Designing a minibinder against a bacterial four-helix bundle protein

The target, a bacterial four-helix bundle protein: MESKKYRHPQIFADVLVLYKQYFQAHSNLPKLFRVTIGSEILSELSSLMRLITLANFKKENSEDWKEAISCLKDIRSRVELLKSYFFVAWEMKLISHGFYADVSNRIESISKQAARWEAWIRKQLTNNKHRS

The starting binder: MQALFDFVAQLSPEEKKKLVVKVINKFYGEELAEEAEEMIEEGGIDPTLFLIGMILSGKLEEALNNEDDDDDQ

Modelled complex:
Amino acid sequence: MESKKYRHPQIFADVLVLYKQYFQAHSNLPKLFRVTIGSEILSELSSLMRLITLANFKKENSEDWKEAISCLKDIRSRVELLKSYFFVAWEMKLISHGFYADVSNRIESISKQAARWEAWIRKQLTNNKHRS
Amino acid sequence: MQALFDFVAQLSPEEKKKLVVKVINKFYGEELAEEAEEMIEEGGIDPTLFLIGMILSGKLEEALNNEDDDDDQ
């Protein structure tokens, strides 16, 4: 039986690395932060992985492409929100300068990947209109 | 969201503490709200930065909107 494993796009892999990186730091944070802002960070990372998966399955027609664009706009908005959460954690002195720099660099890479993905889909949608 | 940042910036230290306690009590329970009040009074947490986090999550706006029922009549 041929096994074709689901292949995660690179952006998904980068979000998963970010999730792992934060999860390791999360347990060392004060309880108040973990339960409140920290839980929001974990929720946003989970939402990113879900939205990326949904967008990756929306490839069959122009309606799917419109849904994928909606997902990618949500992804890009949530990526900006994550930047702000990590900035707050850093300002509260809860994460080191090095940790903040590392997560910021990965978030920027994720942001660029999402922007390129959305642009590619918009190009497909435009090309599809011209061919009809 | 800028309006919420401006709102928080205008609050006195006591008003910020009460608002933090209120938001935490609404979403996370009374026990954590009491712990947060103590931490703020001891200088262990910056209530402004915490409220910024609650703006980012949407929980501050939700807490404030639930108290303003007159416009929703």

The site was mostly helical. On the target, it joined a largely hydrophobic stretch, running from Leu32 to Ile37 and flanked by Glu40, to a second stretch comprising Leu81, Ser84, Tyr85, Val88, Glu91 and Met92. Every structure and binding change described here was computed, and none was measured. Each variant was built on the best design so far, called the baseline. Substitutions always refer to the binder.

1. We began with Glu31→Lys and Met39→Leu in helix 3. Glu31 had no lasting target contact, while Met39 rested on target Leu32. Predicted engagement of the target intensified, and both substitutions entered the baseline. Leu39 kept the same partner and Lys31 found none, so the contacts left the gain unexplained.

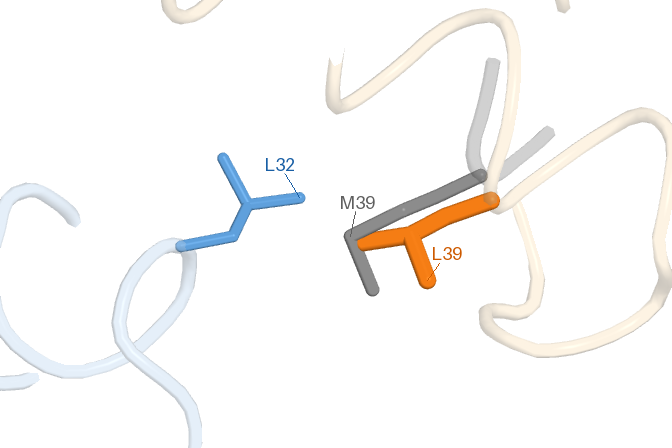
Met39→Leu beside target Leu32, with the old side chain gray, the new one orange and target residues blue. Dashes in these pictures mark polar contacts in a single prediction; the text goes by what most predictions agree on, which may be fewer bonds.

2. Leu39→Ile reshaped that same side chain against target Leu32. Predicted binding roughly held, and the baseline kept leucine. Isoleucine preserved the contact, and binder Phe50 picked up target Met92. Either branching pattern apparently suited this position.

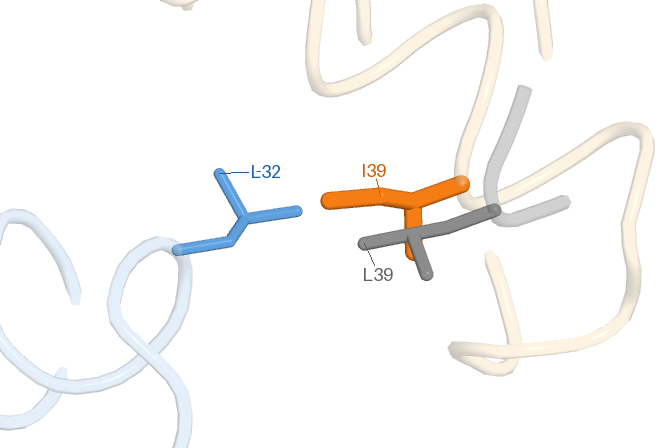
Leu39→Ile beside target Leu32.

3. Gly53→Phe added a ring in helix 4, where glycine had only grazed target Ile37 and Tyr85. Here, computed binding went up, and Phe53 was carried forward. The ring lay against target Thr36, Ile37, Glu40 and Tyr85, probably filling empty space between the two stretches. Binder Leu39, Ile45 and Phe50 also gained target Phe33, while some helix 3 contacts disappeared, including the salt bridge from binder Glu35 to target Lys31.

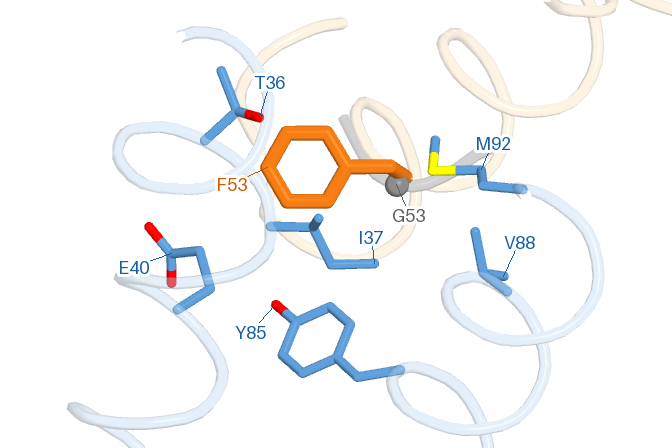
Gly53→Phe among target Thr36, Ile37, Glu40 and Tyr85.

4. Ala9→Ser and Lys22→Ser, at positions without stable target contacts, accompanied Phe53→Gly, which removed the ring from target Thr36, Ile37, Glu40 and Tyr85. When we introduced these, the prediction was looser binding, and the baseline stood. The contacts reverted to their earlier pattern, pointing to the missing ring as the likely cause.

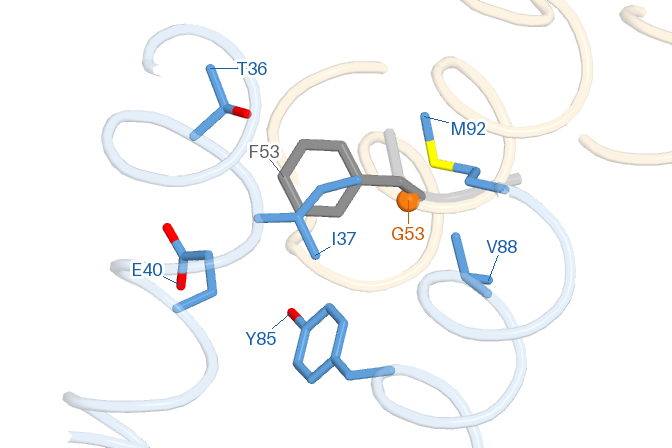
Phe53→Gly among target Thr36, Ile37, Glu40 and Tyr85.

5. Next came Ile24→Val, Leu39→Met and Phe53→Ile. Ile24 had skimmed target Leu32, Leu39 had touched target Phe33, and Phe53 had bridged the two stretches. This variant was expected to bind worse and was set aside. Val24 and Met39 kept those partners, but Ile53 retained only target Ile37, turning otherwise to Val88 and Met92. A shorter, branched side chain may have been a poor replacement for the ring, though it was not tested alone.

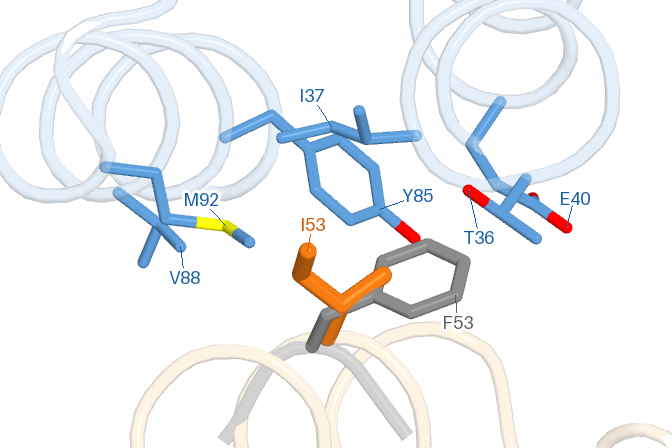
Phe53→Ile among target Thr36, Ile37, Glu40, Tyr85, Val88 and Met92.

6. Leu49→Ile, Ile52→Val and Leu56→Phe all fell in helix 4. Leu49 had leaned on target Glu91 and Met92, Ile52 had brushed Val88, and Leu56 had nestled against Leu81, Ser84 and Tyr85. Modelled engagement waned, and none was kept. Ile49 added target Val88, Val52 still only brushed it, and Phe56 traded Leu81 for it. Shape may have mattered here, since all three remained hydrophobic.

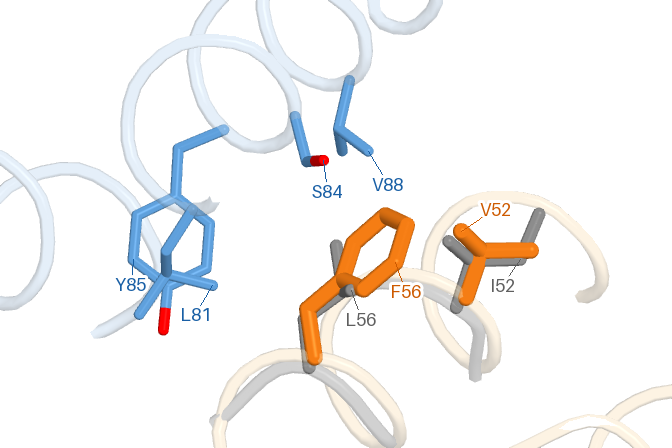
Leu56→Phe and Ile52→Val near target Leu81, Ser84, Tyr85 and Val88.

7. Leu39→His, Leu49→Arg and Ile52→Val altered the residues facing target Phe33, the Glu91–Met92 pair and Val88, respectively. Predicted binding worsened sharply, leaving the baseline in place. No reliable bound arrangement emerged. A charge at position 49 might have disrupted packing on target Met92 despite the nearby Glu91, but the substitutions could not be separated.

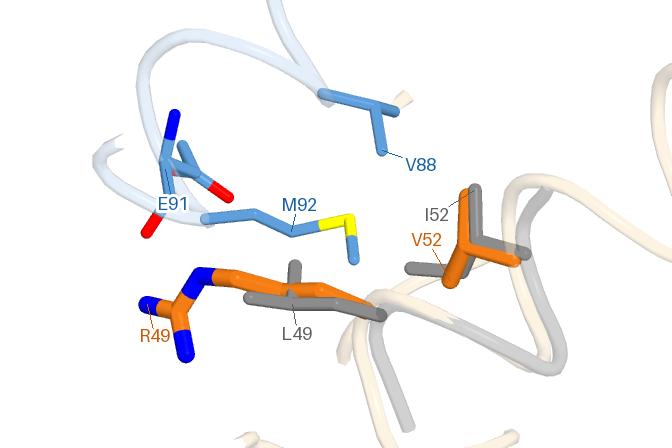
Leu49→Arg and Ile52→Val near target Val88, Glu91 and Met92.

8. Leu39→Arg, Phe50→Trp and Ile52→Thr came together. Leu39 had met target Phe33, Phe50 had covered Leu32, Phe33 and Met92, and Ile52 had hardly reached Val88. For this trio, computed binding went up, giving a new baseline. Arg39 kept target Phe33, Trp50 added Thr36, Thr52 settled onto Val88, and binder Glu35 gained target Leu32. The larger indole plausibly covered more surface, and arginine can lie along an aromatic ring, but no one substitution could be credited.

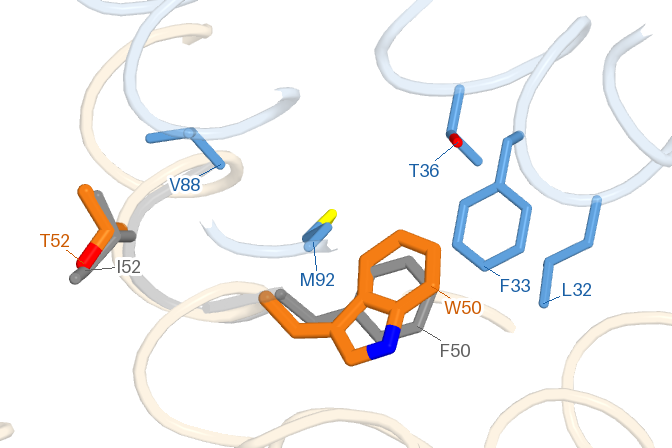
Phe50→Trp and Ile52→Thr near target Leu32, Phe33, Thr36, Val88 and Met92.

9. Tyr28→Met, Leu56→Thr and Lys59→Ala followed. Tyr28, in helix 2, had lain on target Val35 and Thr36, Leu56 had occupied the patch around Leu81, and Lys59, in helix 5, had formed a salt bridge with target Glu40. With these introduced, the forecast was much looser binding, so we kept none. The model could not place the binder with confidence, perhaps because three separate footholds had changed at once.

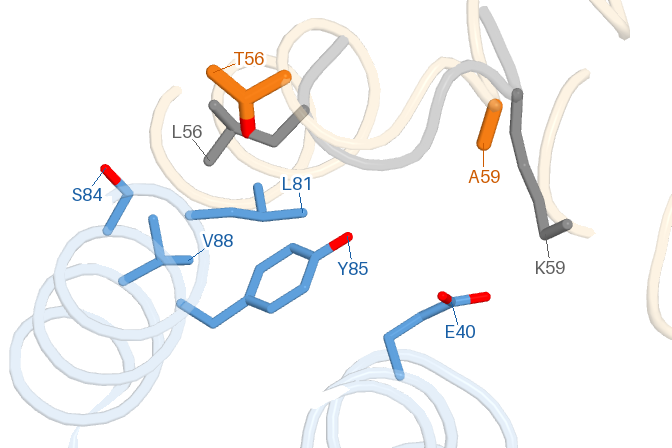
Leu56→Thr and Lys59→Ala overlaid on the baseline pose, near target Glu40, Leu81, Ser84 and Tyr85.

10. Lys59→Ile alone replaced the partner of target Glu40 with a hydrocarbon side chain. The variant was predicted to bind far worse and was dropped. Ile59 made no lasting contact, and packing shifted nearby, with binder Trp50 and Phe53 both losing target Thr36. The charge pair probably helped hold the interface in position.

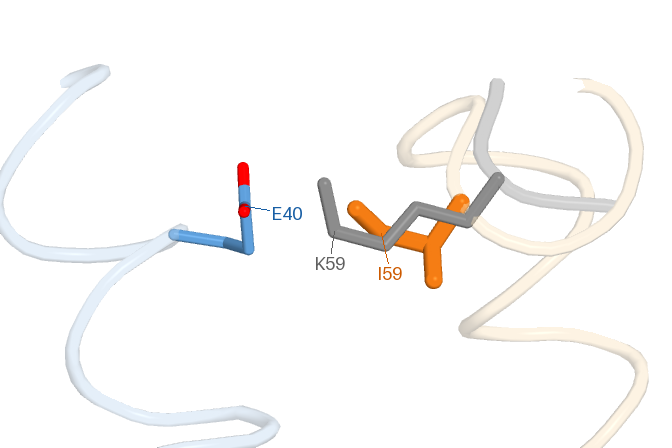
Lys59→Ile beside target Glu40.

11. Phe53→Ala reduced the ring spanning target Thr36, Ile37, Glu40 and Tyr85 to a methyl group. Computed engagement waned steeply, so phenylalanine stayed. Alanine only skimmed target Ile37, Tyr85 and Val88. A backbone hydrogen bond between binder Ser57 and target Tyr85 appeared, but evidently could not replace the lost packing.

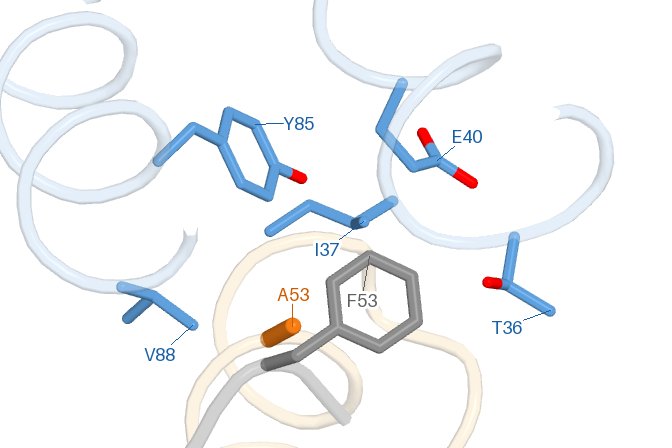
Phe53→Ala among target Thr36, Ile37, Glu40, Tyr85 and Val88.

12. Trp50→Ser put a small polar residue where the indole had covered target Leu32, Phe33, Thr36 and Met92. Predicted binding worsened greatly, and tryptophan was retained. No dependable pose was found, suggesting that this hydrophobic patch needed a large side chain over it.

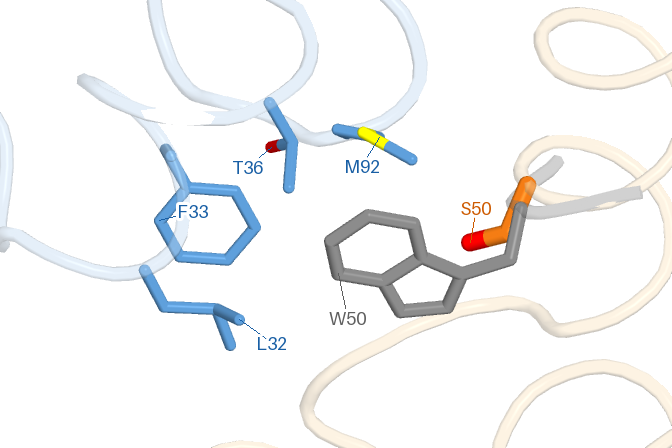
Trp50→Ser overlaid on the baseline pose, near target Leu32, Phe33, Thr36 and Met92.

13. Tyr28→Thr and Leu32→Val shortened two residues. Tyr28 had touched target Val35 and Thr36, and the binder's Leu32 had touched the target's own Leu32. For this pair, modelled binding went far down, and the baseline remained. Both new residues reached only target Val35, while binder Arg39, Ile45 and Thr52 each lost a contact. The shorter side chains may have left this flank poorly supported.

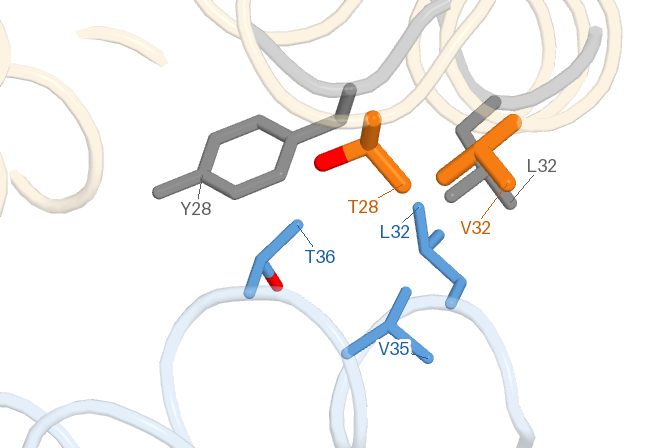
Tyr28→Thr and Leu32→Val near target Leu32, Val35 and Thr36.

14. Tyr28→Glu, Ala36→Gly and Ser57→Val changed residues that had rested on target Val35 and Thr36, on Leu32, and on Glu40, respectively. Introducing them gave much looser predicted binding, and they were discarded. The binder's placement became uncertain. A carboxylate beside target Val35 or a helix-weakening glycine could each have contributed.

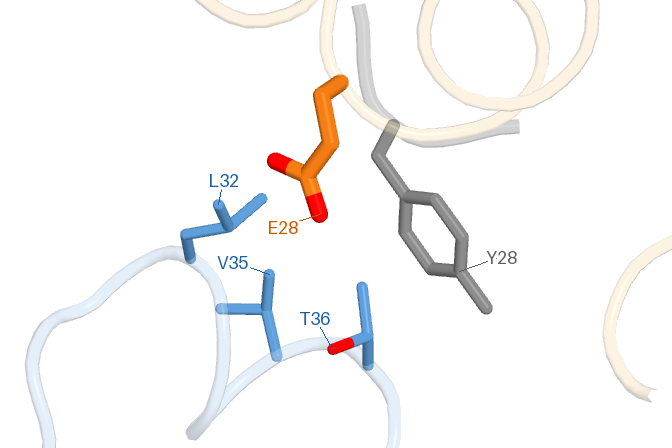
Tyr28→Glu overlaid on the baseline pose, near target Leu32, Val35 and Thr36.

15. Phe53→Met placed a flexible chain where the ring had met target Thr36, Ile37, Glu40 and Tyr85. This variant probably bound worse, by the model's estimate, and was not adopted. Methionine kept target Thr36 and Ile37 but missed Glu40 and Tyr85. It fared better than alanine, suggesting that bulk helped but a broad ring fitted best.

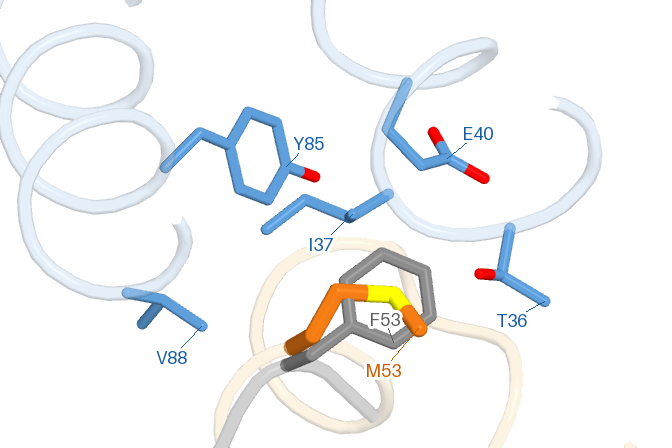
Phe53→Met among target Thr36, Ile37, Glu40 and Tyr85.

16. Glu35→Tyr and Leu56→Ile altered one residue on target Leu32 and another on target Leu81, Ser84 and Tyr85. Predicted engagement waned markedly, and neither was kept. Tyr35 retained its partner, but Ile56 lost target Leu81, as Phe56 had. Binder Arg39 and Ile45 also lost contacts. Leucine's shape may have been needed to reach Leu81, although Tyr35 could have shared the blame.

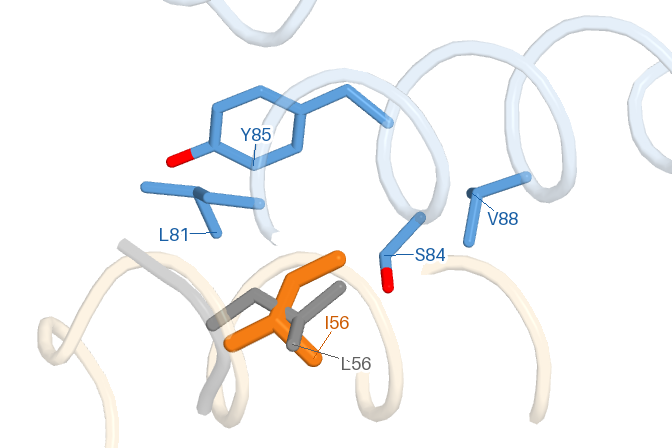
Leu56→Ile near target Leu81, Ser84, Tyr85 and Val88.

17. Leu56→Glu and Lys59→Val replaced the residue on target Leu81, Ser84 and Tyr85 and the salt bridge partner of target Glu40. Computed binding worsened severely, and the baseline was unchanged. The binder shifted, leaving Glu56 just grazing target Tyr19 and Phe23, and Val59 without a stable partner. Losing both a hydrophobic contact and the charge pair probably dislodged it.

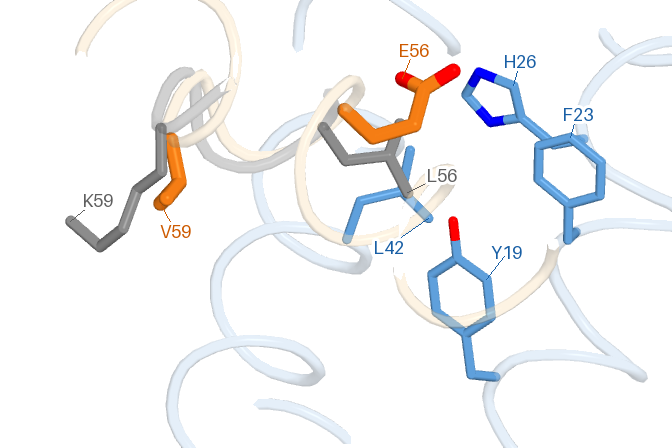
Leu56→Glu and Lys59→Val near target Tyr19, Phe23, His26 and Leu42, with the baseline binder overlaid on the new pose.

The best design was variant 8, carrying Glu31→Lys, Met39→Arg, Phe50→Trp, Ile52→Thr and Gly53→Phe. Its interface was modelled with confidence, and it was predicted to bind far better than the start.

Its sequence: MQALFDFVAQLSPEEKKKLVVKVINKFYGEKLAEEAEERIEEGGIDPTLWLTFMILSGKLEEALNNEDDDDDQ

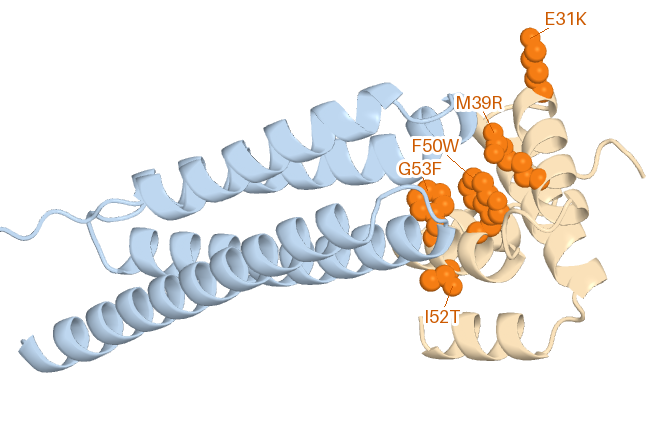
The final complex, with the target pale blue, the binder pale orange and side chains that differ from the start as orange spheres.

So what did this target want? The predictions favored two large aromatics on binder helix 4: Trp50 over target Leu32, Phe33, Thr36 and Met92, and Phe53 against target Thr36, Ile37, Glu40 and Tyr85. They also favored a positive charge, Lys59, opposite target Glu40. Single substitutions supported all three positions.

On weaker evidence from combined substitutions, they favored keeping binder Tyr28 against target Val35 and Thr36, and leucines at binder positions 32, 49 and 56. Position 39 accepted varied side chains, and position 52 accommodated threonine. The changes to avoid were shrinking either helix 4 aromatic, removing the salt bridge and, more tentatively, putting charges at positions 28, 49 or 56.